# Fitting a nanobody to an acidic surface

The target, a PH domain-containing protein from Furfurilactobacillus, presents a site where carboxylates lie among aromatic and aliphatic side chains. A binder has to cover the nonpolar surface while compensating any acid it strips of water. All structures and outcomes here are computed rather than measured, and real binding may differ.

Target sequence: MKTELEGFRVKSDKHAEAQEWLKFLADNRQAFLATLPAEKMLVESVFSTMIGNDLYLCWYSIQGDNPRPVEDSESELDKRHVAYWEDCIDESVPSLKFDHVVNYVPDELTQKMSRLYEN

Starting nanobody: QVQLVESGGGLVQAGGSLRLSCAASGSVSSLSTRGWYRQAPGKERELVAAIKLAGSLIYADSVKGRFTISRDNAKNTVYLQMNSLKPEDTAVYYCNFKQPLSILGPGNTEEYWGKGTPVTVSS

Co-folded model of the target and the binder:
């Protein structure tokens, strides 16, 4: 299992669009939850914060073993999500990257997570 | 395993044109950022042009109006049409694909690089 945290600066003129994006993710939770098994994703959480006047969107994830790149999708939701990504994220600014130190997860839950995508 | 193979480089006189191709082997999703970078001797690798996940295009200021990036998803190929070439465009040109590991998160990607194709523009 691999744990990651990364924060992405939103373009200074796209804060309203980023709020629309966050609402879109929350409003379509079940559809996006359904994408996790194919990606072997165990946990994916989205956070937002202000650093000074800059909006950052942060992704926290726990990925299962042997991940695979995302396959082609005809889903309108996936297309809209990718469009928000492209519109809102300022790729000219380096993301905030974090070194993972430790997870504290009860043993029973860890065992269930390690077995979830077996076979 | 994805392998990227560039072609179309070579020697050309200033003012001439070249078309670079990059073909991907293996399983590559159309959900990928595809681009061209270049590196001249003694300089850092720089972005030349890219096609982003939703299809928008970006170009370095130094090549705008002269270079055109395009793709053929059926052939898993990306092209760079280079017109009005200048000696300053002399570099090794590298193809790059970035493919997400999660549809939800922009940062978790698999990245692939070609071996590069040399371009020399003589004065």
């Amino acid at each position: 299992m691999k744990t990651e945290l990364e924060g992405f600066r939103v373009k200074s003129d796209k804060h309203a669009e980023a709020q629309e994006w966050l609402k879109f993710l929350a409003d379509n939770r079940q559809a996006f939850l359904a994408t996790l098994p194919a990606e072997k994703m165990l946990v994916e959480s989205v956070f937002s914060t202000m650093i000074g006047n800059d909006l950052y969107l942060c992704w926290y994830s726990i990925q299962g073993d042997n991940p695979r790149p995302v396959e082609d999708s005809e889903s309108e939701l996936d297309k809209r999500h990718v469009a928000y990504w492209e519109d809102c994220i300022d790729e000219s600014v380096p993301s905030l990257k974090f070194d993972h130190v430790v997870n504290y997860v009860p043993d029973e839950l860890t065992q269930k997570m390690s077995r979830l995508y077996e076979n | 395993q994805v392998q990227l193979v560039e072609s179309g480089g070579g020697l050309v006189q200033a003012g001439g044109s070249l078309r670079l191709s990059c073909a991907a082997s293996g399983s590559v999703s159309s959900l990928s950022t595809r681009g061209w970078y270049r590196q001249a001797p003694g300089k850092e690798r720089e972005l030349v042009a890219a096609i982003k996940l939703a299809g928008s295009l970006i170009y370095a200021d130094s090549v705008k109006g002269r270079f055109t990036i395009s793709r053929d998803n059926a052939k898993n190929t990306v092209y760079l049409q280079m017109n009005s070439l200048k000696p300053e465009d002399t570099a090794v040109y590298y193809c790059n694909f970035k493919q997400p590991l999660s549809i939800l998160g922009p940062g978790n990607t698999e990245e692939y690089w070609g071996k590069g194709t040399p371009v020399t523009v003589s004065s």

Numbering is sequential along each chain and follows no antibody scheme. In the starting model, the binder's CDR3 lies against target F32, E39, E44, W59, P69, V70, H81 and W85. CDR1 meets the target loop around D72, and CDR2 gathers around helical target E86. Each trial applies swaps to the working design, the best sequence so far.

## Trial 1: L31G/E110D

The L31G/E110D variant should bind less tightly than the starting design. Binder L31 in CDR1 only grazes the target's V70–S73 loop and V82, while binder E110 in CDR3 skims target P69. The variant has no reliable placement, and such light contacts do not explain why. Glycine may loosen CDR1, but the two effects cannot be separated.

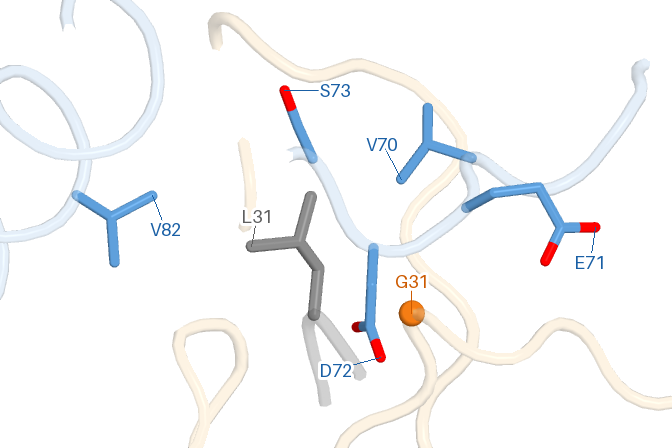
L31G beside target V70, E71, D72, S73 and V82, with the old side chain gray, the new one orange and target residues blue. In every panel, a dashed line is a polar contact in that particular model; some don't hold up in repeat predictions, and the text doesn't count them.

## Trial 2: L104Y

When L104Y enters the working design, predicted binding is greatly weakened. Binder L104 in CDR3 rests against target F32 and E44, and its backbone hydrogen-bonds to target W59 and H81. No convincing complex forms with tyrosine, whose longer, rigid ring and hydroxyl probably fit this space poorly.

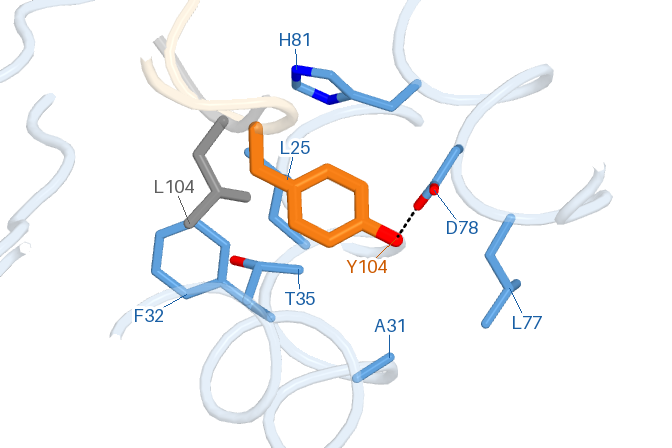
L104Y among target L25, F32, T35, D78 and H81.

## Trial 3: G55Y

G55Y has essentially no predicted effect and is not kept. Glycine and tyrosine at this CDR2 position both merely brush target E86. Binder L53 gains contact with that glutamate, while binder K52 loses its packing there and S56 a hydrogen bond. Binder P100 also stops leaning on target V70. The ring seems tolerated but finds little to cover.

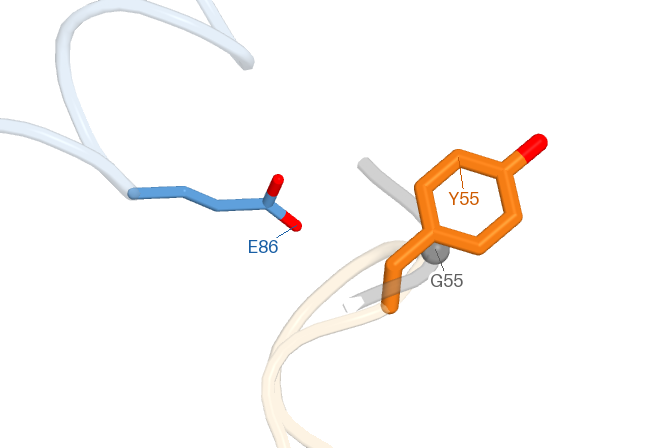
G55Y next to target E86.

## Trial 4: A54D/G55S/P106G

Carrying A54D/G55S/P106G, the modelled complex appears less stable than the working design. Binder A54 holds target E86 through packing and a backbone hydrogen bond, with G55 alongside, and binder P106 in CDR3 lies against target W59 and W85. The variant's placement is uncertain. Aspartate may repel the glutamate, and glycine gives up proline's rigidity and nonpolar surface.

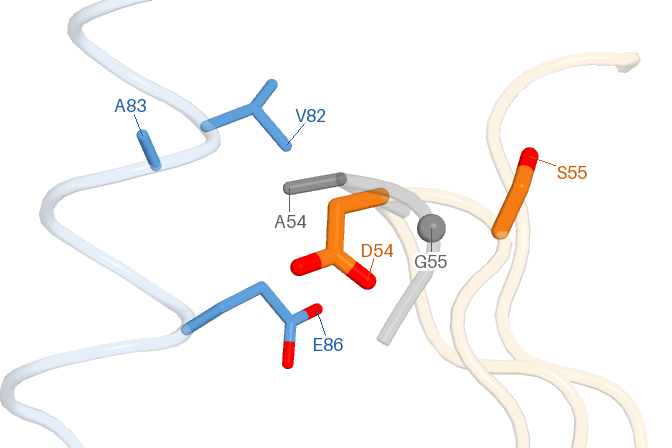
A54D and G55S near target V82, A83 and E86.

## Trial 5: P100R

Set against the working design, P100R is predicted to bind better. The backbone hydrogen bond from this CDR3 position to target V70 survives, while packing shifts from V70 to target W85. Arginine's reach probably helps, and its charge suits the acidic surroundings.

Elsewhere, binder L31 gains contact with target V70, and binder N108 adds packing with target K2 and a backbone hydrogen bond to target E4. Binder S29 loses a hydrogen bond to target D72. P100R is carried forward.

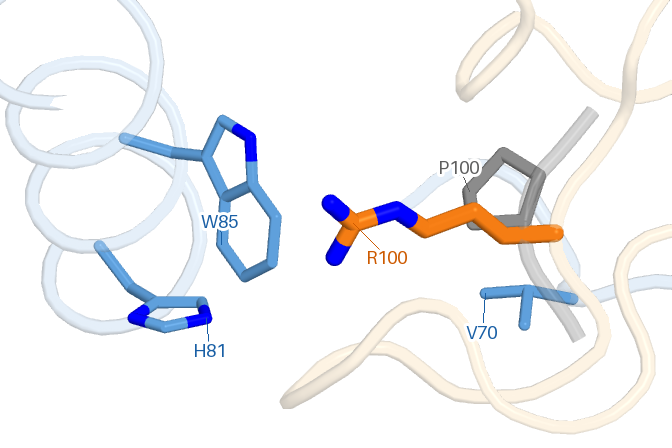
P100R with target V70, H81 and W85.

## Trial 6: L31I/R100P/G107P

The L31I/R100P/G107P variant should bind less tightly than the working design. Binder I31 keeps target V70 but trades V82 for E71 and D72. The restored binder P100 touches target V70 without arginine's backbone hydrogen bond or W85 contact, although binder P107 now reaches that tryptophan. CDR2 also loosens its hold on target E86. Undoing P100R plausibly contributes, but is not isolated here.

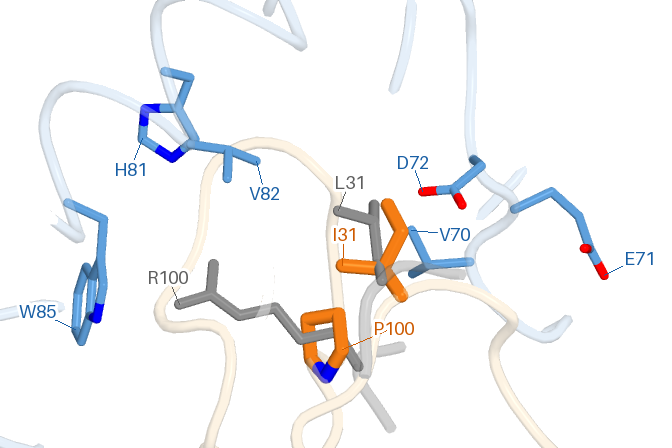
L31I and R100P near target V70, E71, D72, V82 and W85.

## Trial 7: S29I/A54F/G107P

Introducing S29I/A54F/G107P sharply weakens predicted binding and leaves no dependable structure. Isoleucine lacks the hydroxyl with which binder S29 bonds to the backbone of target V70. Binder A54 sits against target V82 and E86, where phenylalanine may be too large. Proline could also restrict CDR3 at binder G107, which has only faint target contact.

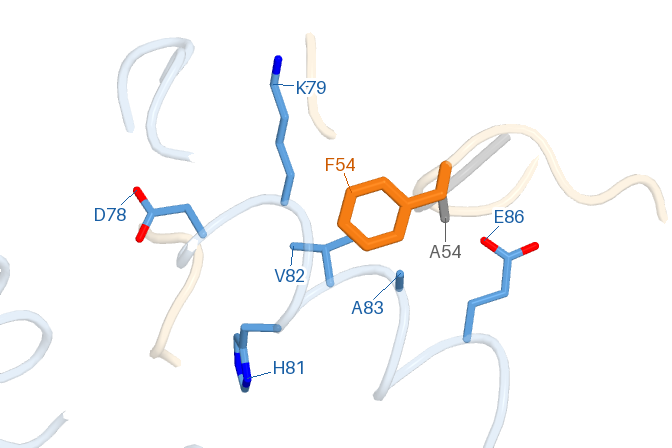
A54F laid onto the earlier design's pose, near target V82, A83 and E86.

## Trial 8: L53M

L53M is predicted to be unfavorable. Binder L53 in CDR2 lies at the fringe of target V82, W85 and E86, whereas methionine settles against V82 and makes a backbone hydrogen bond to E86. Binder L101 meanwhile loses its backbone hydrogen bond to target Q63. Since local contacts improve, they offer no clear explanation.

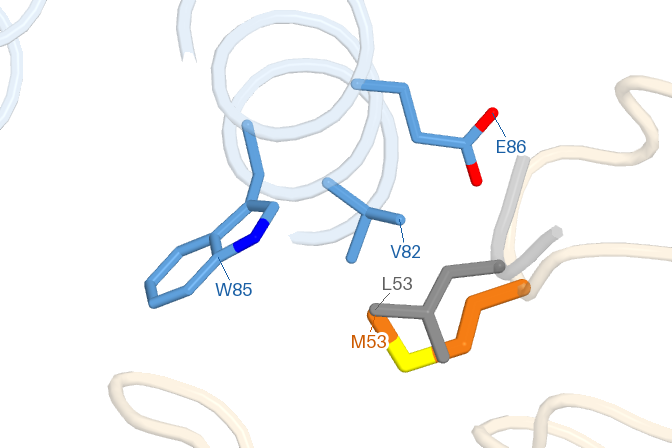
L53M beside target V82, W85 and E86.

## Trial 9: S27D/S56L/R100G

With S27D/S56L/R100G, the computed complex appears far less stable, and its geometry is unresolved. Leucine cannot replace the side-chain hydrogen bond from binder S56 to target E86. Glycine removes binder R100's contact with target W85 and may slacken the backbone paired with target V70. Aspartate at binder 27, near target P69, brings negative charge toward an acidic loop. Any of these could contribute.

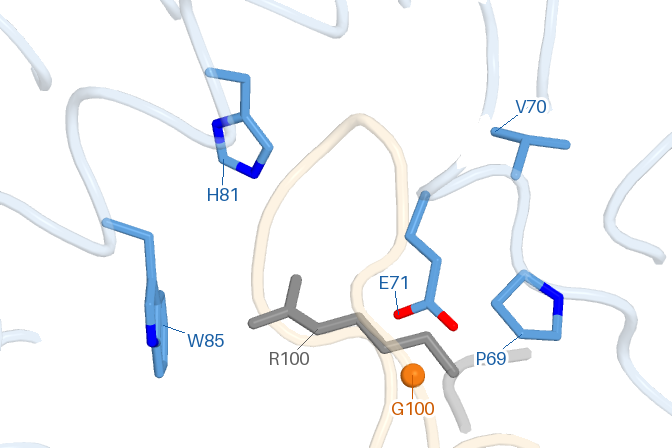
R100G with target P69, V70, E71, H81 and W85.

## Trial 10: S102W

Compared with the working design, S102W is judged far worse in predicted binding. Binder S102 in CDR3 hydrogen-bonds to target E39 and E44, a job suited to a small hydroxyl. Tryptophan yields no credible arrangement, probably because its bulk cannot fit while satisfying those acids.

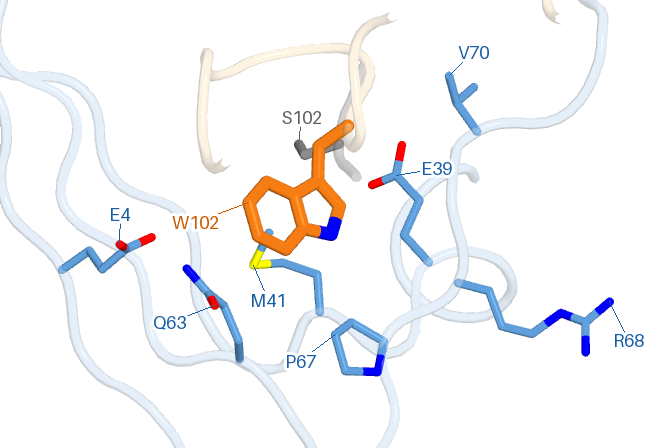
S102W among target E39, M41, Q63, P67 and V70.

## Trial 11: L101N/L104A/P106Y

The L101N/L104A/P106Y variant should bind much less tightly. All three swaps alter nonpolar CDR3 contacts: binder L101 with target P67 and P69, binder L104 with target F32 and E44, and binder P106 with target F8, W59 and W85. No trustworthy model results. Asparagine may be too polar, alanine too short or tyrosine too bulky.

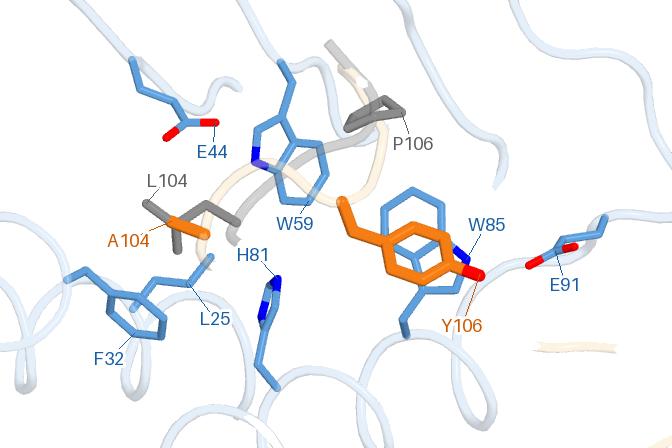
L104A and P106Y near target F32, E44, W59, H81 and W85.

## Trial 12: S27F

Adding S27F leaves predicted binding essentially unchanged. Binder S27 in CDR1 scarcely reaches target P69, while phenylalanine lies against both P69 and E71. This added contact may be too exposed to matter, and the working design keeps serine.

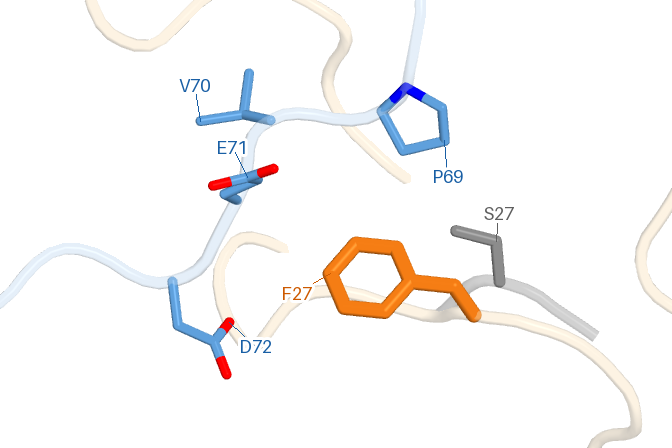
S27F beside target P69, V70, E71 and D72.

## Trial 13: S30E/S102N/L104M

The prediction for S30E/S102N/L104M is unfavorable. Binder S30 hydrogen-bonds to target D72, whereas glutamate loses those bonds and approaches the like charge of target E74. Binder N102 still bonds to target E44 but only rests against E39 and M41. Binder M104 preserves leucine's contacts.

Nearby, binder P106 trades target W85 for E6, and CDR3 loses contacts with target Q63 and T35. Repulsion and lost hydrogen bonds are plausible causes, though no swap is tested alone.

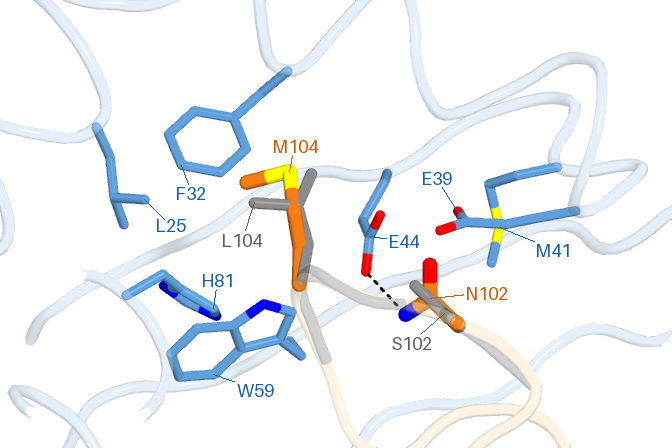
L104M and S102N among target F32, E39, M41, E44, W59 and H81.

## Trial 14: G55E/L101R/L104W

Carrying G55E/L101R/L104W, the modelled complex appears far less stable and has no well-defined arrangement. Glutamate adds an acid where the backbone of binder G55 bonds to target E86. Arginine puts charge where binder L101 covers target P67 and P69. Tryptophan at binder 104 may crowd the space beside target F32, as suspected for tyrosine.

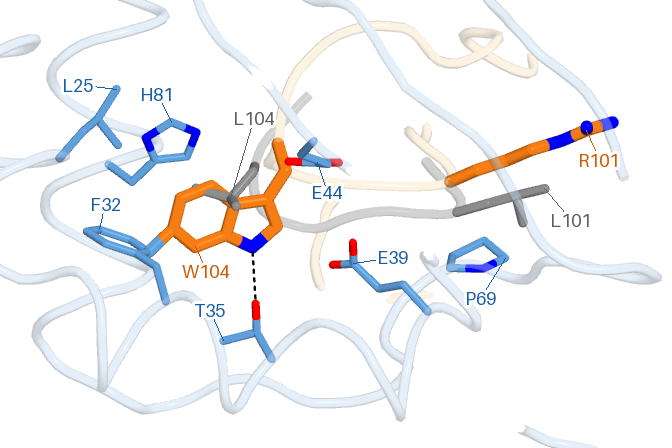
L104W and L101R near target F32, T35, E39, E44, P69 and H81.

## Trial 15: L104Y

Assessed against a working design that now contains R100, L104Y is again predicted to bind far worse. Leucine's fit against target F32 and E44, with backbone bonds to target W59 and H81, gives way to an uncertain placement. The same result in both backgrounds suggests a local problem of shape.

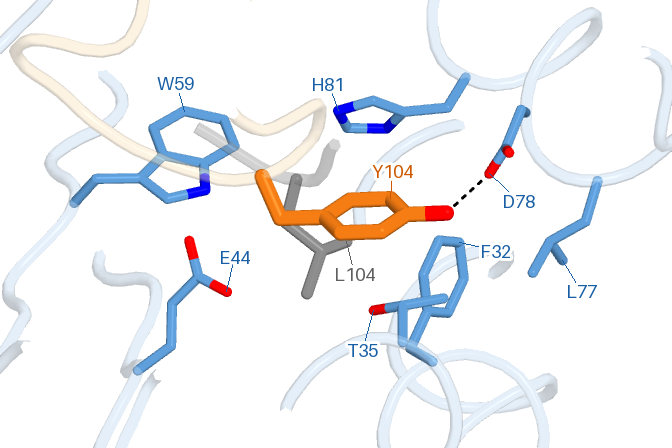
L104Y with target F32, T35, E44, W59 and H81.

## Trial 16: G105K/G107S

The G105K/G107S variant should bind more tightly than the working design. Binder G105 in CDR3 offers only a backbone hydrogen bond to target E44. Lysine instead lies along target E6, F8 and W59 and forms a salt bridge with E6, matching its hydrocarbon stem to the rings and its charged tip to the acid. Binder S107 settles against target F8 and W85, whereas glycine only skirts target E4, S61 and Q63.

Binder R100 exchanges its contact with target W85 for a salt bridge to target D78, and CDR1 gains contact with target D72. Hydrogen bonds from binder S56 to target E86 and binder L101 to target Q63 disappear. Both swaps are carried forward, and the credit belongs to the pair.

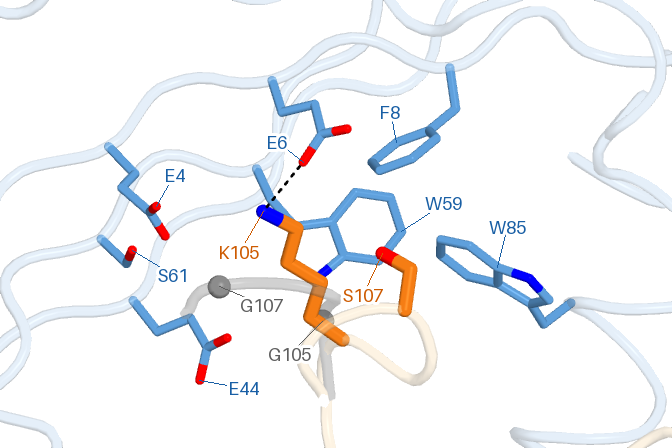
G105K and G107S among target E4, E6, F8, E44, W59 and W85.

## Trial 17: V28I

When V28I is introduced, computed binding stays about the same. Neither valine nor isoleucine at this CDR1 position makes lasting contact with the target, so the extra carbon apparently has nothing to engage. Valine stays.

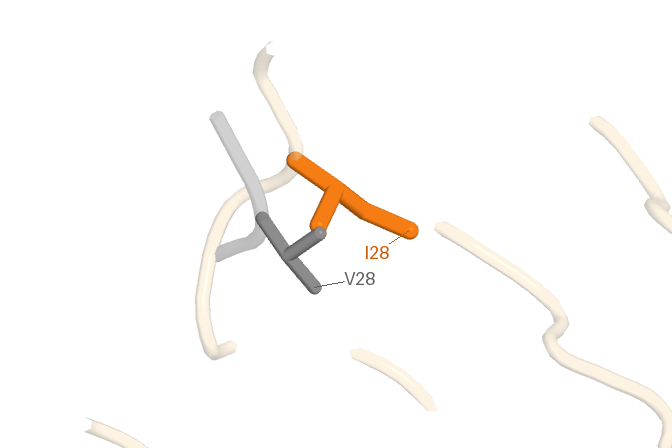
V28I, with no target residue close enough to draw.

## Trial 18: L53M/Q99V/E110V

L53M/Q99V/E110V is predicted to be favorable. Binder M53 keeps leucine's current contacts with target V82 and E86, and binder V99 meets target P69 as glutamine does. Binder V110 rests on that same proline, which glutamate hardly reaches. In CDR1, L31 moves from target V70 to D78 and K79, while binder S29 trades hydrogen bonds to target V70 and D72 for packing against V70.

The valines may give target P69 a better nonpolar cover while removing a negative charge. L53M alone is unfavorable in the earlier background of trial 8, so its contribution here is uncertain. All three swaps are kept.

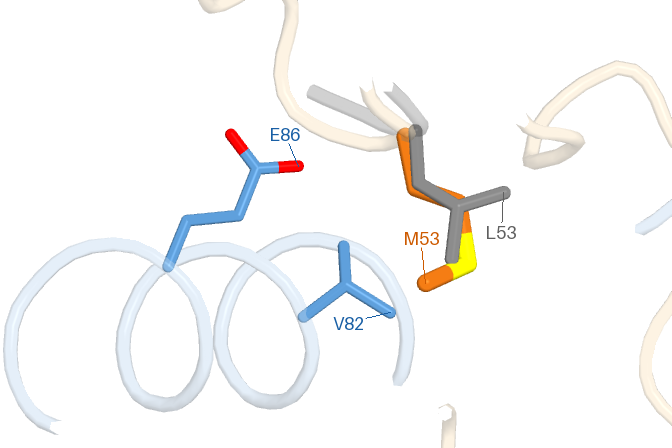
L53M beside target V82 and E86.

## The resulting design: L53M/Q99V/P100R/G105K/G107S/E110V

The best design combines the swaps of trials 5, 16 and 18. It is predicted to bind far better than the starting nanobody, with moderate confidence in the modelled interface.

Final sequence: QVQLVESGGGLVQAGGSLRLSCAASGSVSSLSTRGWYRQAPGKERELVAAIKMAGSLIYADSVKGRFTISRDNAKNTVYLQMNSLKPEDTAVYYCNFKVRLSILKPSNTVEYWGKGTPVTVSS

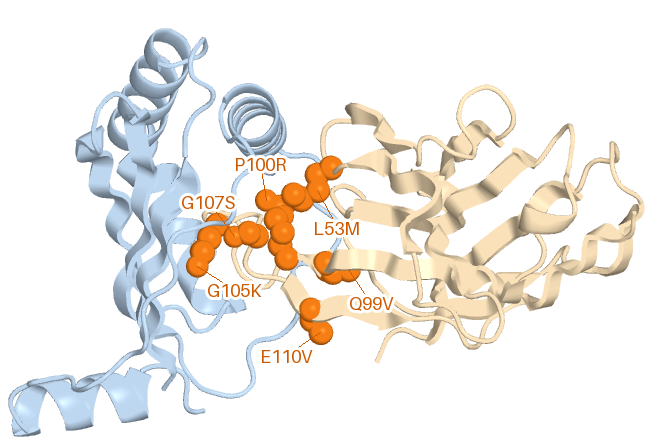
The whole final complex, with the target pale blue, the binder pale orange and side chains that differ from the start as orange spheres.

## What this target wants from a binder

The predictions favor an interface carried by CDR3. At its center, a small hydroxyl at binder 102 bonds to target E44, and aliphatic binder I103 and L104 cover target F32 while their backbones make hydrogen bonds. Long cations suit the flanks, with binder R100 pairing with target D78 and binder K105 crossing target F8 and W59 to reach E4 and E6. Compact binder P106 and S107 meet target W85, and nonpolar binder V99, L101 and V110 surround target P69. Several of these preferences rest on grouped swaps.

In the supporting loops, the models favor keeping serine at binder 30 for target D72, small residues at binder 54 and 56 beside target E86, and lysine at binder 52 for target E91.

The predictions argue most clearly against large aromatics at binder 102 and 104. More tentatively, they disfavor new acids near target E74 or E86, and glycine in place of side chains that touch the target. Extra bulk at the peripheral binder positions 27, 28 and 55 brings no expected gain.